# Side-chain changes in a minibinder against a DUF2487 protein

The binder covers a surface made of a strand, the loop that follows it and the helices on either side, where hydrophobic side chains lie among charged and polar ones. This surface belongs to the target, a DUF2487 domain-containing protein from Oceanobacillus. Nothing here was tested in an assay: all structures and all effects on binding are model predictions.

Target sequence: MKWTKEDINTYGGAKEFVDTLIIPLSPFQIVNTSESKKLSSQYEEMNILVKELEKELMGRVLLTPNYTYLKTTDKKAEVQRINEWTSHVKELPFEHVIFITFDPSWRKESQNLDGEVVWLPAIQLDSSNSNEIQRIIREQVGQTVELIRSFW

Starting binder, 67 residues: QSFLDFFADFDFEEFFASAKSPRKLHLLEFYFQQSLLALEFSGEDSPEAIKIVQRLYKFYDKALEKR

The target's strand includes V117 to L120, and the loop continues from P121. P104 and R107 lie on one side, and a long helix carrying I136, Q143 and L147 lies on the other. Each mutant is compared with the reference, the best design so far, which is initially the starting binder.

## 1. A to T at position 38

Changing A to T at position 38 is predicted to be neutral. In the binder's third helix, A38 rests against target P121, whereas threonine only grazes it. Binder L37 picks up target I136, which may offset the looser fit. The reference keeps alanine.

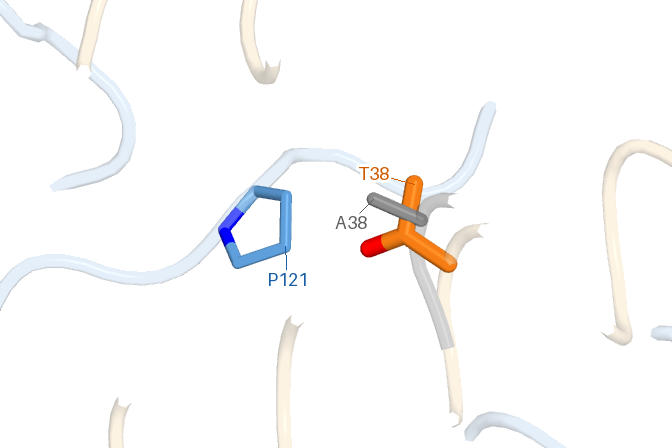
A to T at position 38 beside target P121, with the old side chain in gray, the new one in orange and target residues in blue. The close-ups each come from a single predicted structure, whose polar contacts are dashed; the text follows the consensus of the predictions, so the two can differ.

## 2. L to A at position 27

The change from L to A at position 27 is predicted to be deleterious. L27, also in the third helix, lies against target L147. Alanine's methyl group hardly reaches that far, probably leaving a hydrophobic patch poorly covered. Leucine stays.

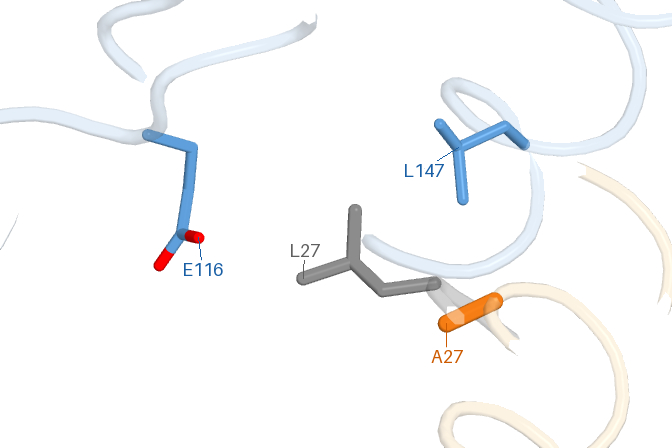
L to A at position 27, with target E116 and L147.

## 3. F to N at position 41

F to N at position 41 is predicted to be harmless. At the end of the third helix, the ring contacts target E132, R135 and I136. Asparagine keeps I136 but turns toward I123 and Q124, hydrogen bonding to the Q124 backbone and to S127 of the target. These polar bonds plausibly compensate for the missing ring. With no net gain, the change is not adopted.

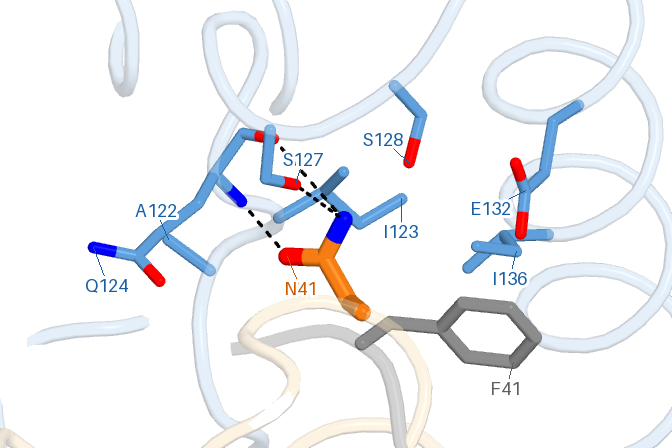
F to N at position 41, with target residues including I123, Q124, S127, E132 and I136.

## 4. F to M at position 10

Replacing F with M at position 10 is predicted to be beneficial. In the loop after the binder's first helix, both side chains lie against target R107. The differences appear elsewhere: binder F15 also reaches R107, binder Y31 gains a hydrogen bond to the backbone of target W119, and binder R23 gives up its salt bridge with target E116. Flexible methionine may let its neighbors settle better against the target. This mutant becomes the reference.

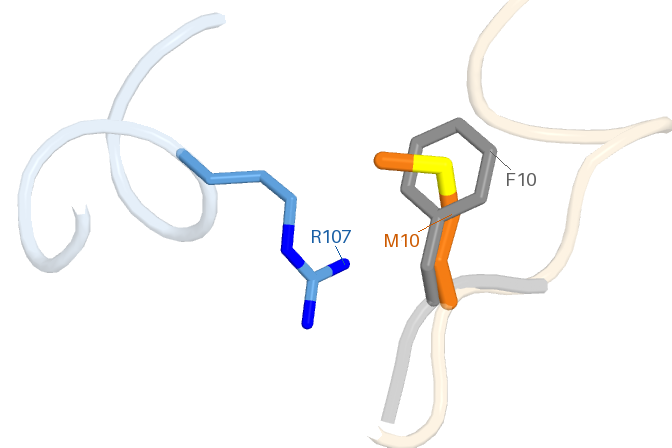
F to M at position 10, with target R107.

## 5. F to I at position 7

At position 7, F to I is predicted to be neutral. F7, in the first helix, touches target W119, while isoleucine has no consistent partner on the target. The binder loses contacts between its S2 and D5 and target P104, but its F3 gains target L120 and P121. Other binder residues also cover W119, which may make this ring dispensable. The reference is unchanged.

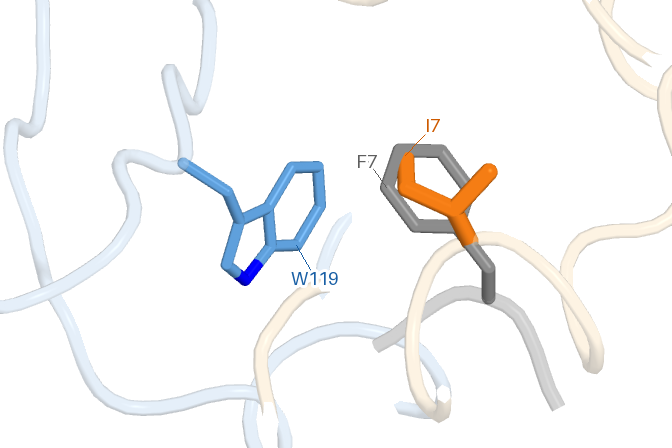
F to I at position 7, with target W119.

## 6. L to A at position 27

Made on the reference carrying M10, L to A at position 27 is again predicted to be harmful. Contact with target L147 nearly vanishes, and a salt bridge from binder D9 to target R107 is also lost. The same result in both backgrounds suggests that L147 needs a partner with leucine's reach, and L27 is retained.

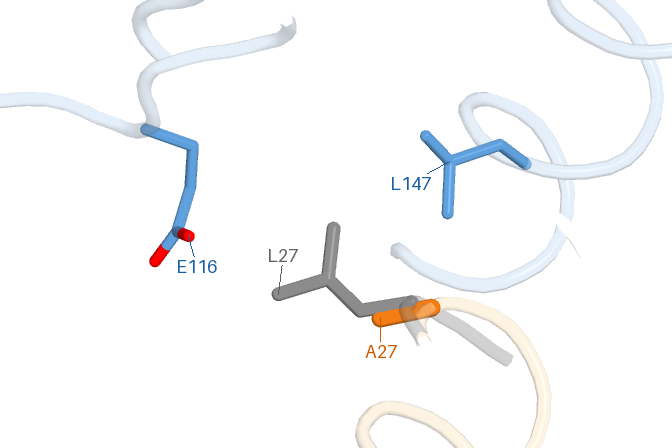
L to A at position 27, shown with target E116 and L147.

## 7. R to A at position 23

R to A at position 23 is predicted to be harmless. From the loop before the third helix, arginine leans on target F151, and alanine touches neighboring S150 instead. The salt bridge to target E116 is already absent from the reference, so removing the charge probably costs little. Arginine remains, since nothing is gained.

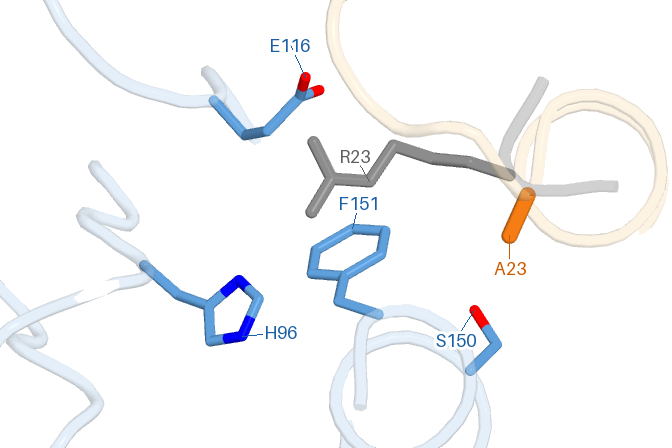
R to A at position 23, with target H96, E116, S150 and F151.

## 8. Y to W at position 31

Changing Y to W at position 31 is predicted to be deleterious. Y31 extends from the third helix to lie against target W119 and hydrogen bond to its backbone. Tryptophan preserves the bond but not the packing. Binder F15 also leaves target R107, and binder F41 leaves target P121 and A122, although the R23 salt bridge to target E116 returns. The larger ring seems to fit less well along the strand, and tyrosine is kept.

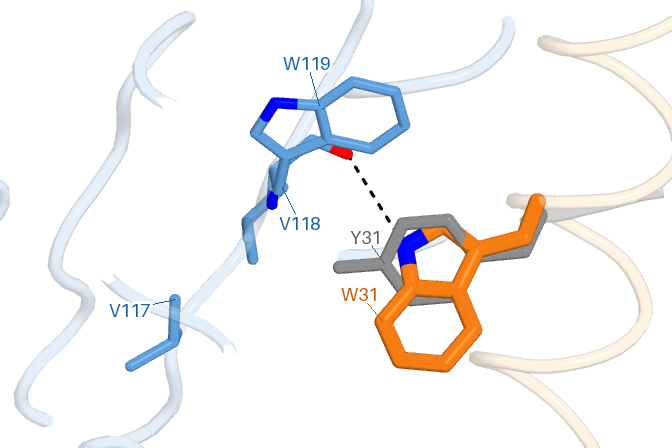
Y to W at position 31, with target V117, V118 and W119.

## 9. F to N at position 30

F to N at position 30 is predicted to be strongly deleterious. F30, in the third helix, sits between the target's strand and long helix, touching V118, L120, Q143, T144 and L147. With asparagine, the binder cannot be placed reliably, so no new contacts can be described. A small polar amide is presumably unable to fill this largely hydrophobic pocket. The mutant is discarded.

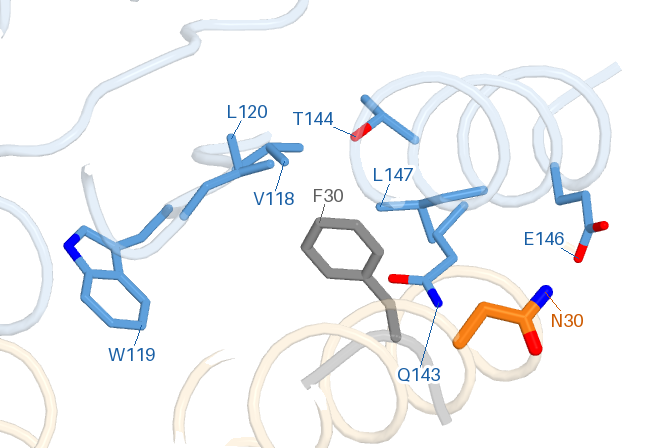
F to N at position 30, with the mutant overlaid on the reference pose, among target residues including V118, L120, Q143, T144 and L147.

## 10. F to V at position 6

The change from F to V at position 6 is predicted to be helpful. Valine, in the first helix, keeps the ring's contacts with target P104, R107 and W119, though a backbone hydrogen bond to R107 disappears. Binder F3 gains target L120 and P121, and binder F15 gains W119. Meanwhile binder S2 and D5 leave P104, and the D9 salt bridge to R107 is lost. A smaller side chain may allow the surrounding aromatic rings to seat more fully. This mutant is the new reference.

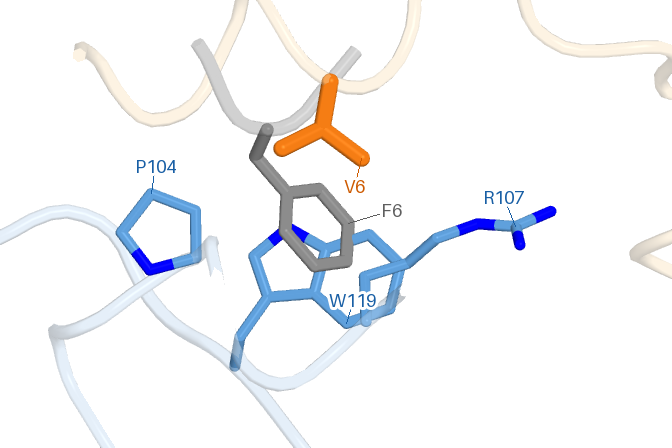
F to V at position 6, with target P104, R107 and W119.

## 11. F to V at position 30

At position 30, F to V is predicted to be very harmful. Valine still touches target Q143 and L147 but misses V118, L120 and T144. The binder shifts, with its F3 coming away from target W119 and L120 and its V6 from R107. New contacts from binder R23, H26 and L27 do not make up for this. Taken with the asparagine mutant, this suggests that the pocket needs bulk and depth as well as hydrophobicity. F30 stays.

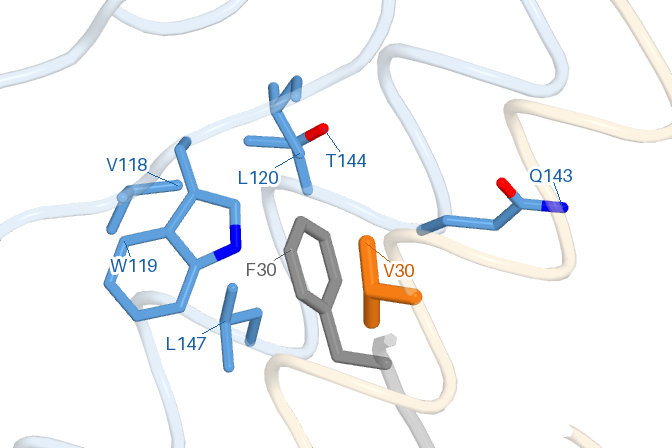
F to V at position 30, among target residues including V118, L120, Q143, T144 and L147.

## 12. F to M at position 3

Replacing F with M at position 3 is predicted to be strongly deleterious. From the first helix, F3 spans target W119, L120 and P121, whereas methionine reaches only P121. Binder F15 and Y31 also lose, respectively, their contact and hydrogen bond with W119, and binder V6 leaves target R107. A new salt bridge from binder E40 to target R135 is not enough. The flat ring appears to hold together the cluster around W119, and it is retained.

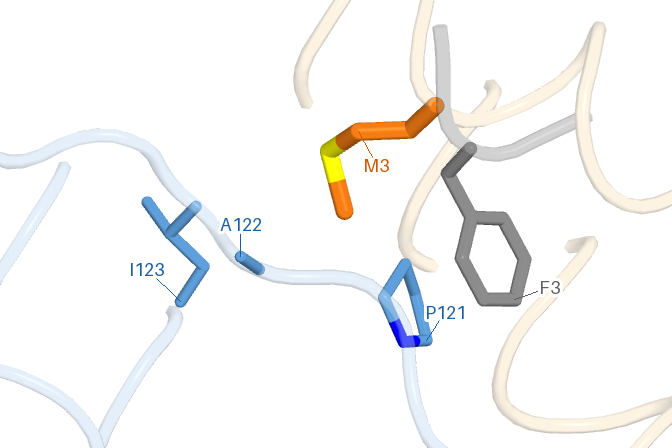
F to M at position 3, with the reference binder overlaid on the new pose, beside target P121, A122 and I123.

## 13. F to L at position 15

F to L at position 15 is predicted to be severely harmful. F15, in the second helix, lies against target W119, while leucine merely brushes R107. The binder moves, separating its F3 from target W119 and L120 and its V6 from R107. Salt bridges form from binder R23 and K24 to target E116, but apparently cannot replace the aromatic packing. The reference keeps phenylalanine.

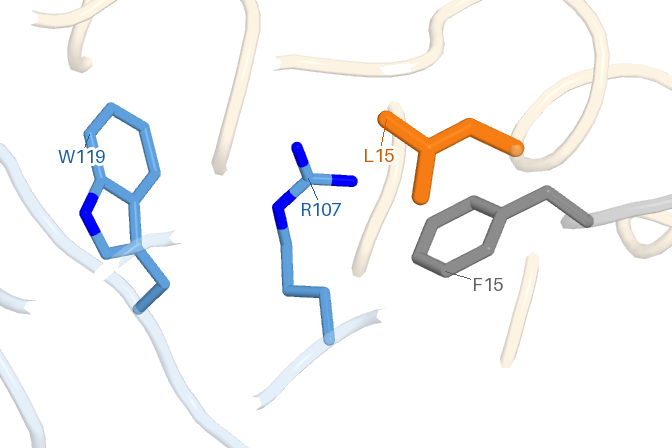
F to L at position 15, with target R107 and W119.

## 14. F to L at position 41

Changing F to L at position 41 is predicted to be deleterious. In the present reference, F41 contacts target I123 and I136, and its backbone hydrogen bonds to that of Q124. Leucine keeps both isoleucines but loses the bond, and binder S42 loses its own bond to the backbone of target A122. Binder E40 pairs with target R135 but also approaches the like charges of E132 and E139. Asparagine, tolerated in an earlier background, made hydrogen bonds to this loop, so those bonds may matter more than hydrophobicity alone. F41 stays.

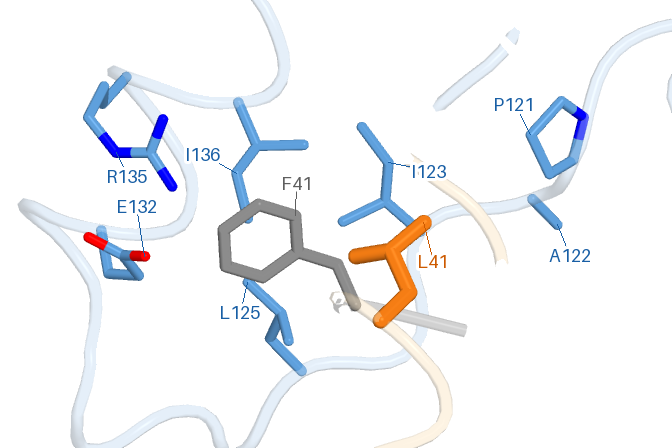
F to L at position 41, with target residues including A122, I123, E132, R135 and I136.

## 15. L to I at position 37

L to I at position 37 is predicted to be beneficial. In the third helix, L37 touches target Q140. Isoleucine keeps that contact and adds P121, while binder Q34 comes off target L120. Branching nearer the backbone probably puts a methyl group where it can meet the proline ring. This mutant becomes the reference.

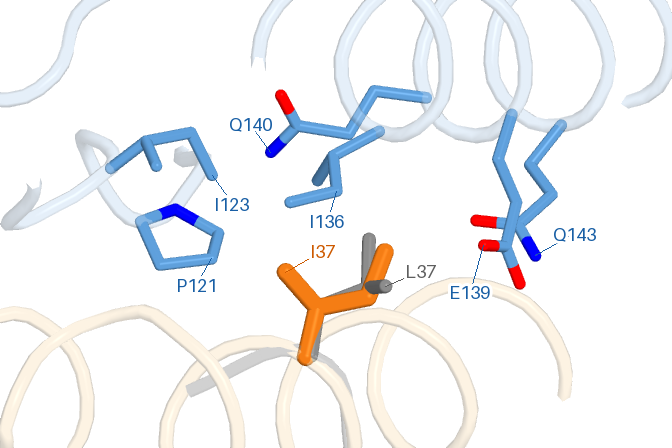
L to I at position 37, with target residues including P121, I136 and Q140.

## 16. A to V at position 38

At position 38, A to V is predicted to be strongly harmful. Valine still touches target P121, but binder I37 no longer does. Farther away, binder M10 leaves target R107 and binder F15 leaves target W119. Crowding at the proline is a possible cause, yet similarly shaped threonine was neutral in the starting binder. The presence of I37 may make the difference, but the contacts do not settle this. Alanine is retained.

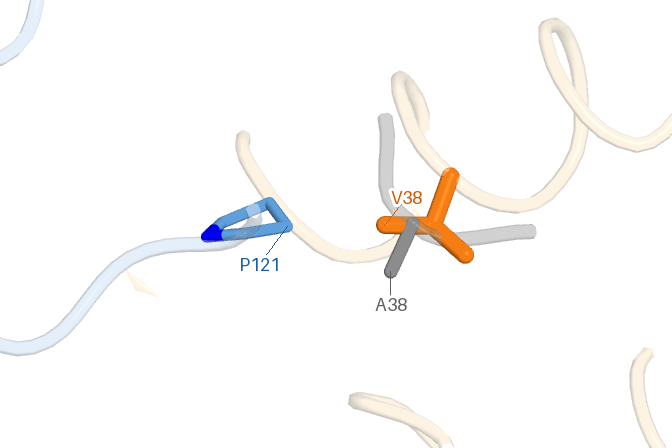
A to V at position 38, with target P121.

## The resulting design

The best design is mutant 15, which combines F to M at position 10, F to V at position 6 and L to I at position 37. It is predicted to be a large improvement on the starting binder, and its interface is modelled with confidence.

Final binder: QSFLDVFADMDFEEFFASAKSPRKLHLLEFYFQQSLIALEFSGEDSPEAIKIVQRLYKFYDKALEKR

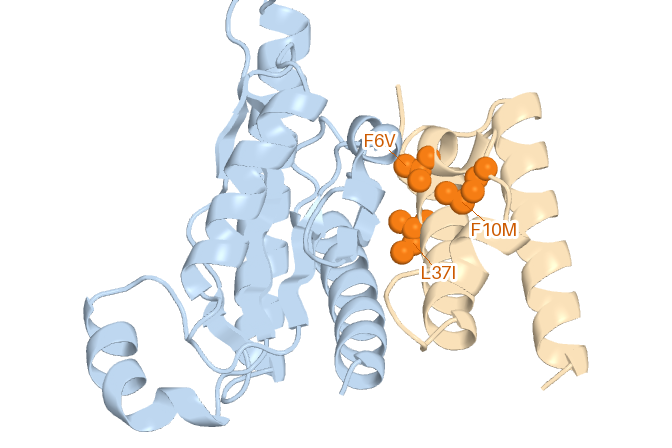
The final complex, with the target in pale blue, the binder in pale orange and the side chains that differ from the start as orange spheres.

## What this target wants from a binder

The predictions favor an aromatic core in the binder. F30 fills the pocket lined by target V118, L120 and L147, while F3, F15 and Y31 gather around target W119, with Y31 also hydrogen bonding to the strand backbone. Around this core they favor well-fitted aliphatic side chains: L27 against target L147, V6 and M10 against target R107, and I37 with a small A38 against target P121. At binder position 41, they favor a residue that preserves hydrogen bonding to the target loop around Q124. Binder positions 7 and 23 appear more forgiving.

The predictions argue against replacing the rings at binder positions 3, 15 and 30 with smaller or more flexible side chains, shortening L27, enlarging Y31, using leucine at position 41 or placing valine next to I37 at position 38. New salt bridges to target E116 or R135 are not expected to make up for lost packing in the core.